# Designing a minibinder for a bacterial Uma2 family endonuclease

The target is a bacterial Uma2 family endonuclease: MARVETSQALLTAEELWQMPDDGQRYELVKGELWEMTPAAIRHGDIASEVAWQLRTYVKQHGGGKVLIETGFCLECQPDTVRAPDVSFVAAERLSVEDQDSFFPGAPDLAVEVVSPDDTDAQVHDKVLDYLTHGTRLVWVVRPHQRTVTVYRPDGTVRLLRETDTLGGEDVVAGFTCPLAEIFG

The starting binder: QEEEEMDAAFRRIFARMSPAELELLKRILARLIHAADEILRELQRSGGGSAESRRRAAETQRLLRILLRAYILVRQEEKRRRRRRRRRRRRRR

This is the structural model for those sequences.
Amino acid sequence: MARVETSQALLTAEELWQMPDDGQRYELVKGELWEMTPAAIRHGDIASEVAWQLRTYVKQHGGGKVLIETGFCLECQPDTVRAPDVSFVAAERLSVEDQDSFFPGAPDLAVEVVSPDDTDAQVHDKVLDYLTHGTRLVWVVRPHQRTVTVYRPDGTVRLLRETDTLGGEDVVAGFTCPLAEIFG
Amino acid sequence: QEEEEMDAAFRRIFARMSPAELELLKRILARLIHAADEILRELQRSGGGSAESRRRAAETQRLLRILLRAYILVRQEEKRRRRRRRRRRRRRR
Repeated sequence: MARVETSQALLTAEELWQMPDDGQRYELVKGELWEMTPAAIRHGDIASEVAWQLRTYVKQHGGGKVLIETGFCLECQPDTVRAPDVSFVAAERLSVEDQDSFFPGAPDLAVEVVSPDDTDAQVHDKVLDYLTHGTRLVWVVRPHQRTVTVYRPDGTVRLLRETDTLGGEDVVAGFTCPLAEIFG
Repeated sequence: QEEEEMDAAFRRIFARMSPAELELLKRILARLIHAADEILRELQRSGGGSAESRRRAAETQRLLRILLRAYILVRQEEKRRRRRRRRRRRRRR
């Protein structure tokens, strides 16, 4: 992820939403525009598997929506908009009327699949942004290490290895998935 | 229970700090968290078999948990102050 130089001061979430589609994905961090690196095959494979496992479960059991690469407005003035690879939003927080915009708030679950171009600091900044704005569960998936680090707002941090089972805890209640199925 | 007492203590401390102090503390906490997270991952990768290595990883994880809680509470205090400031401006205008 690389910062984009602009001729303007800080950008808003509305200005990001109105930008012409140039085929690139962007985030805002305190009003600064950041371009996201296109995903490698391994990243895309793992992200889609996580989304599929979550979406299949949620379609059968309900409770909310599983979203892919959706913008979440975490902070205003200056604006922060993050787009996690996969997310879950509880049903009671969804509006039927405004589905064509960034989500106003943090997801309940945010999933970040680390690419080779991500620094540890960038990944951790995303985790902190989610946790401080109301995300209840964050998964950081590291394809090369074949691990998932699970963060909670109470400050617990757990490292899961391929032999472990990933769980939705009290956020996607009843969801479980052996990590061997994610990393295949 | 220990977590609730620690959170309450942090909230009292942060409520007394200036905006400049909170901003500095937030930046320092973020750096400490990044360093602790890196150390924890290295311990779990290179030393996974020994009891000593597992103890050091557990200690680092406990430290990381405390630092993360402090950071989250600093950010919550910043948001609380912004909401109060906006309400005061609306009522006076």

Every structure and binding outcome here is computed, not measured.

## Along the target's Gly155–Leu159 stretch and Asp120

Q: Binder Leu68, on helix 3, rests against the target's Gly155. How would binding shift with Leu68 to Ile?

A: It is predicted to strengthen greatly, making this design the incumbent. Ile68 meets the same glycine, so the contacts don't explain the gain. Glycine leaves backbone exposed, and isoleucine's branching may fit it better.

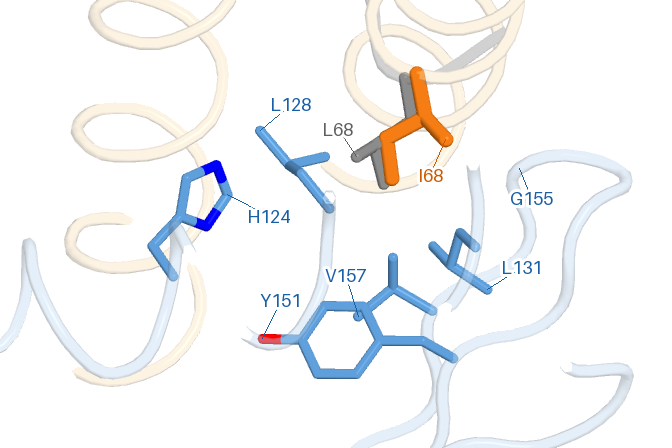
Leu68 to Ile near the target's Tyr151 and Gly155, with the old side chain gray, the new one orange and target residues blue. In every panel, a dashed line is a polar contact in that particular model; the discussion ignores those that don't recur across predictions.

Q: Binder Leu40, on helix 2, grazes the target's Val157, while Leu64, on helix 3, packs against it. In which direction do Leu40 to Phe and Leu64 to Asn together push binding?

A: Sharply downward, by prediction. Phe40 reaches the target's Leu159, but Asn64 hardly meets Val157, and binder Arg65 loses its salt bridge to target Asp154. Neither replacement can be blamed alone.

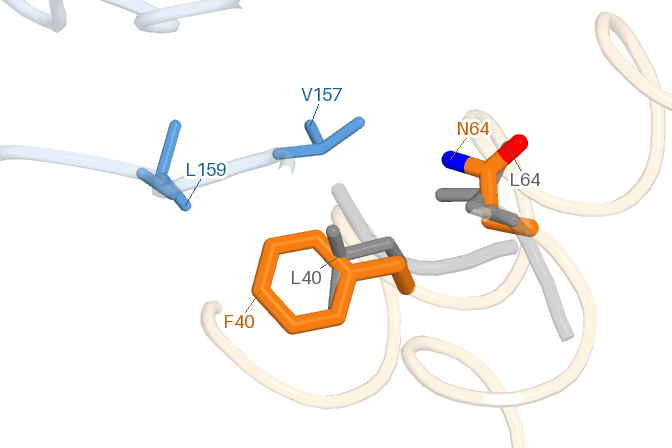
Leu40 to Phe and Leu64 to Asn, with the target's Val157 and Leu159.

Q: Binder Arg41, on helix 2, forms a salt bridge with the target's Asp120 but lies against its like-charged Arg142. Any binding penalty from Arg41 to Glu?

A: Yes, a large predicted one. Glu41 pairs with Arg142 and touches target Leu159, but gives up Asp120, which seems the more valuable partner.

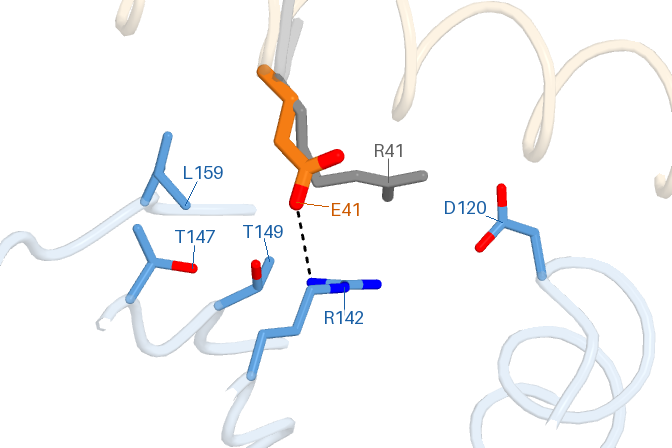
Arg41 to Glu, with the target's Asp120, Arg142 and Leu159.

Q: How would binding shift if the binder took on Leu64 to Gln, at its contact with the target's Val157?

A: It would likely weaken a great deal. Gln64 still packs there, but a polar amide is probably a poor companion for valine's hydrocarbon.

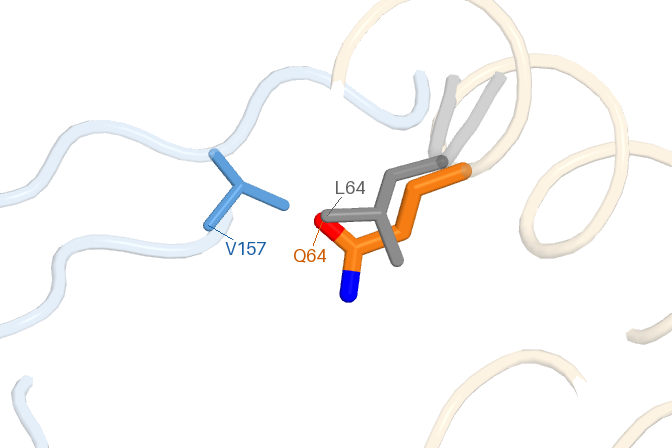
Leu64 to Gln, beside the target's Val157.

Q: On helix 3, binder Ile68 covers the target's Gly155 and Ile72 its Pro153. In which direction do Ile68 to Val and Ile72 to Val push binding?

A: Steeply downward in the model. Val68 keeps Gly155, while Val72 trades Pro153 for target Thr132. Each side chain loses a carbon, perhaps loosening the fit, though their effects cannot be separated.

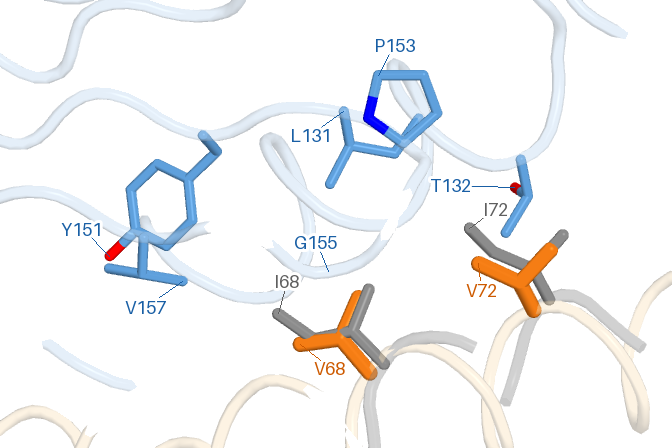
Ile68 to Val and Ile72 to Val, with the target's Thr132, Pro153 and Gly155.

Q: Any binding penalty from Arg41 to Asp, where the binder meets the target's Asp120 and Arg142?

A: Yes, a heavy one is predicted. Short Asp41 only brushes target Arg142 and Gln145. The lost Asp120 salt bridge is again a likely cause.

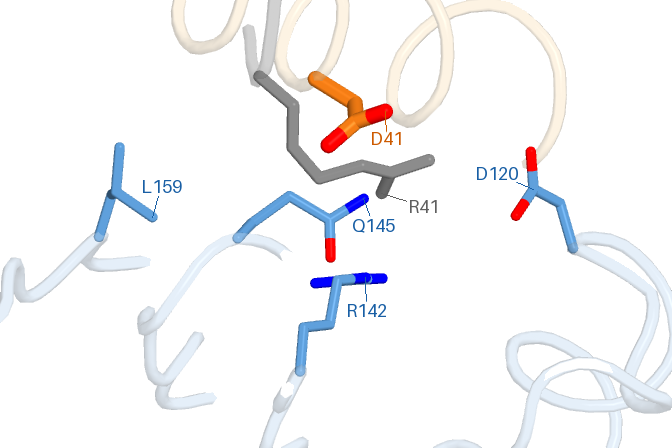
Arg41 to Asp, with the target's Asp120, Arg142 and Gln145.

Q: How would binding shift with Arg41 to His, at that same bridge to the target's Asp120?

A: It would likely weaken, though less than with either acid. His41 packs against target Arg142 and Leu159 and hydrogen-bonds to Thr149. Mostly neutral, it presumably avoids repelling Asp120 but cannot replace the salt bridge.

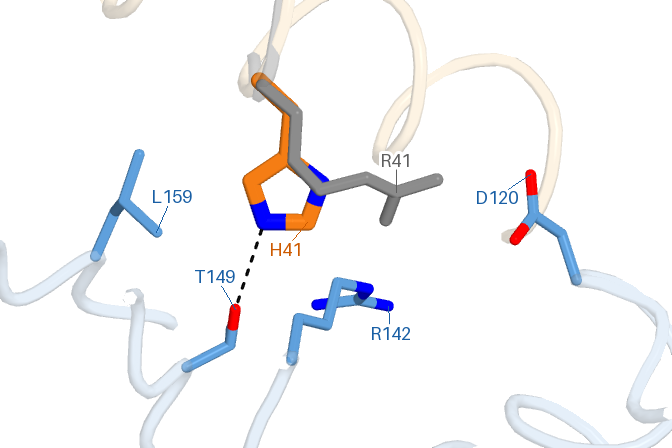
Arg41 to His, with the target's Asp120, Arg142, Thr149 and Leu159.

## Around the target's Tyr151 and Pro153

Q: Binder Leu64 leans on the target's Val157. In which direction does Leu64 to Phe push binding?

A: Far downward, the model says. Phe64 adds contact with target Tyr151, but binder Asp37 stops packing on that tyrosine and Arg65 loses its bridge to target Asp154. The ring may crowd its neighbors.

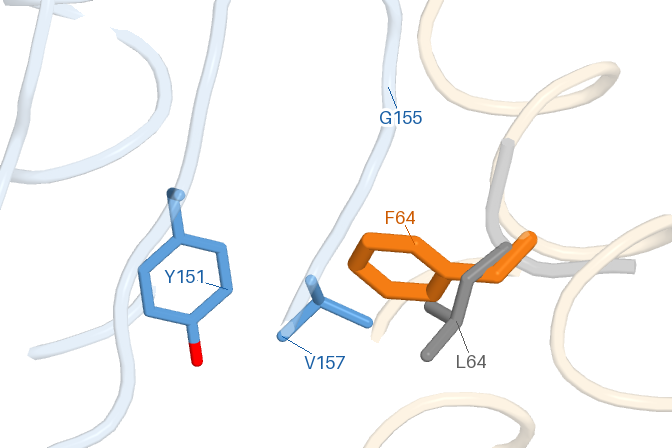
Leu64 to Phe, with the target's Tyr151 and Val157.

Q: Binder Asp37, on helix 2, packs against and hydrogen-bonds to the target's Tyr151. Any binding penalty from Asp37 to Leu?

A: Yes, a severe predicted penalty. The model cannot place this design reliably, so its contacts are unknown. Leucine's side chain cannot hydrogen-bond, which plausibly matters here.

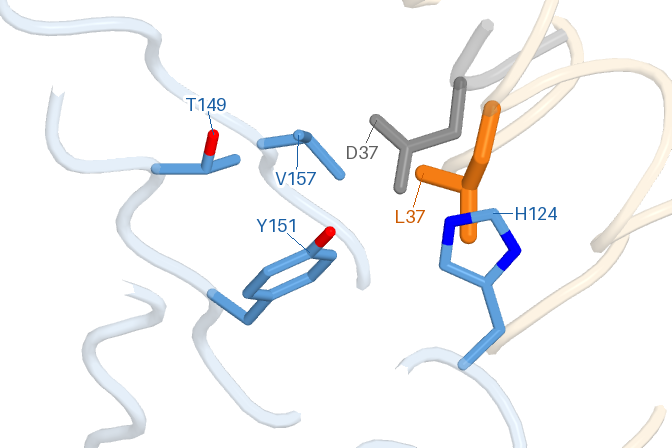
Asp37 to Leu, with the target's His124 and Tyr151.

Q: Binder Arg69, on helix 3, hydrogen-bonds to the backbone of the target's Pro153 and lies against Asp154. How would binding shift with Arg69 to Asn?

A: It would probably weaken drastically. Asn69 makes no lasting contact with the target, apparently being too short to reach this loop.

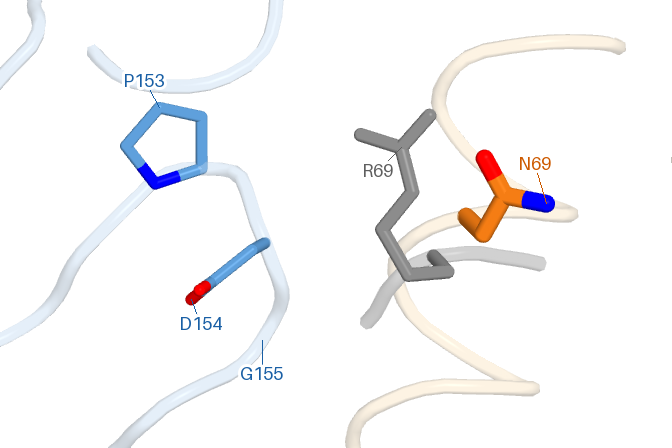
Arg69 to Asn, with the target's Pro153 and Asp154.

## The target's Leu159, Val157 and Gly155

Q: Binder Gln44, on helix 2, touches the target's Leu159 and shares a hydrogen bond with Arg161 involving backbone. In which direction does Gln44 to Ile push binding?

A: Upward in the prediction, and this design becomes the incumbent. Ile44 drops the bond but keeps Leu159, which probably prefers a nonpolar partner. Elsewhere, binder Arg69 switches its bond to target Asp154's backbone, and Lys79 gains one to target Thr132's backbone.

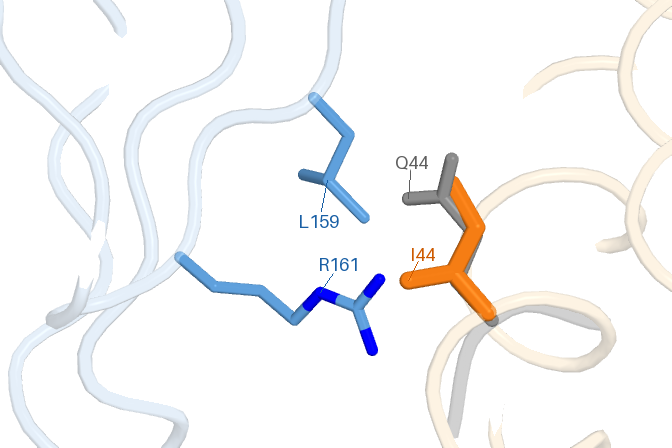
Gln44 to Ile, with the target's Leu159 and Arg161.

Q: Any binding penalty from Leu64 to Thr, where the binder packs against the target's Val157?

A: Yes, a large computed one. Thr64 merely skims target Gly155 and Val157. Taken with glutamine and phenylalanine, this suggests the position needs both leucine's size and its nonpolar character.

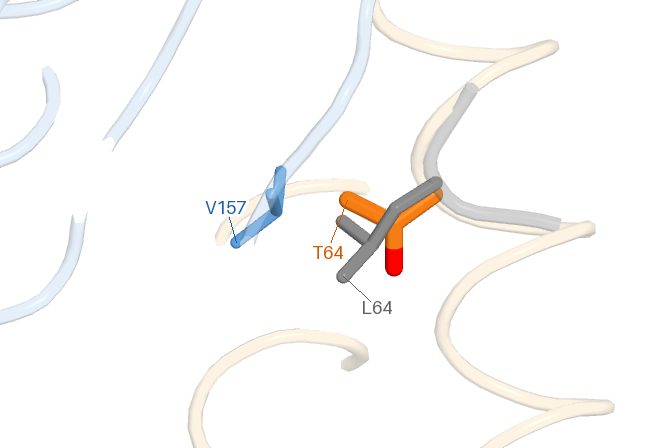
Leu64 to Thr, beside the target's Val157.

Q: Binder Ile68 sits over the target's Gly155. How would binding shift with Ile68 to Leu, restoring the starting residue?

A: It is expected to weaken greatly. Leu68 keeps the glycine contact, while binder Arg69 loses its bond to target Asp154's backbone. The leucines and isoleucines compared here differ only in branching, so shape likely matters.

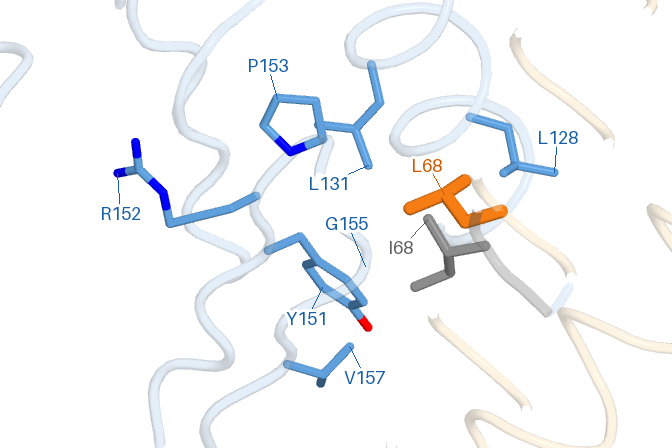
Ile68 to Leu, with the target's Tyr151, Pro153 and Gly155.

## The target's Asp120–His133 helix

Q: Binder Lys79, on helix 3, hydrogen-bonds to the backbone of the target's Thr132. In which direction does Lys79 to Ile push binding?

A: Upward, by prediction, giving a new incumbent. Ile79 only grazes target Thr132 and His133. The benefit may be indirect: binder Ile72 gains packing on target Leu131 and binder Arg82 on target Glu75, although binder Tyr71 leaves Thr132.

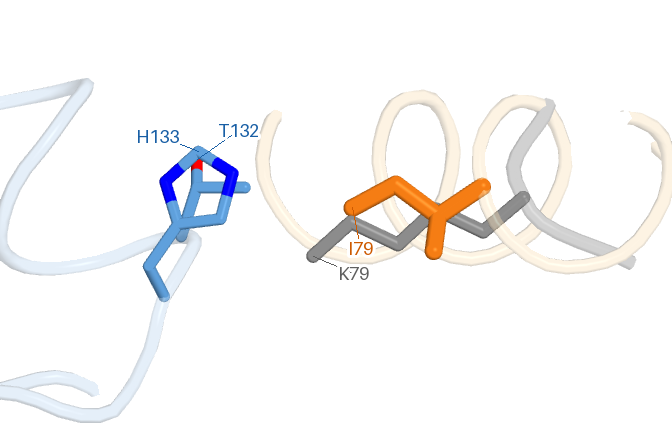
Lys79 to Ile, with the target's Thr132 and His133.

Q: Binder Glu38, on helix 2, sits near the target's like-charged Asp120, and Gln76, on helix 3, has no stable target contact. Any binding penalty from Glu38 to Ile with Gln76 to His?

A: None; the model predicts a bonus, and this design takes over as incumbent. Ile38 scarcely touches Asp120, His76 hydrogen-bonds to target Thr132's backbone, and binder His34 gains a backbone-mediated bond with target His124. Relieved repulsion and new bonds could both help, but neither replacement is tested alone.

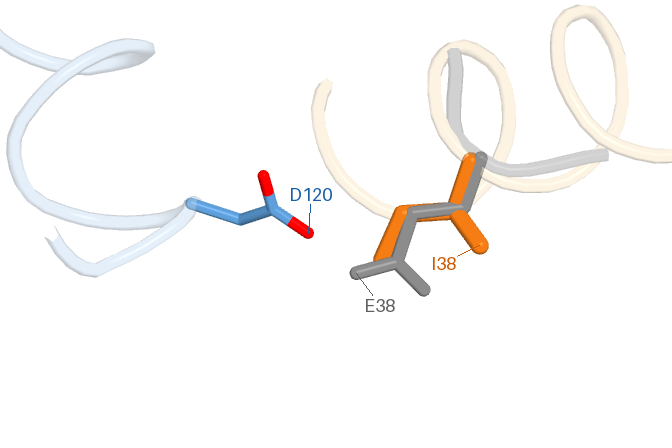
Glu38 to Ile, beside the target's Asp120.

## What this target wants

The best design carries Glu38 to Ile, Gln44 to Ile, Leu68 to Ile, Gln76 to His and Lys79 to Ile. It has a confidently modelled interface and far better predicted binding than the start.

Its sequence: QEEEEMDAAFRRIFARMSPAELELLKRILARLIHAADIILRELIRSGGGSAESRRRAAETQRLLRILIRAYILVRHEEIRRRRRRRRRRRRRR

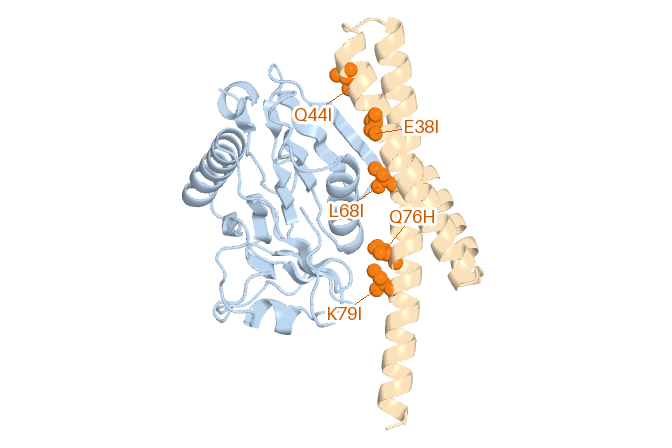
The final complex, target pale blue and binder pale orange, with side chains that differ from the start as orange spheres.

The predictions favor aliphatic binder side chains of particular shapes: Ile44 on the target's Leu159, Leu64 on its Val157 and Ile68 on its Gly155. They also favor three polar anchors: Asp37 bonding to the target's Tyr151, Arg41 pairing with its Asp120, and Arg69 reaching its Pro153–Asp154 loop. Binder Ile79 is preferred to lysine despite little direct contact, while support for Ile38, His76 and Ile72 comes only from paired replacements.

In the binder, the predictions argue against acids or histidine at 41, polar or bulky residues at 64, and leucine at 37 or 68. They also disfavor shortening Arg69, or trimming both Ile68 and Ile72 to valine.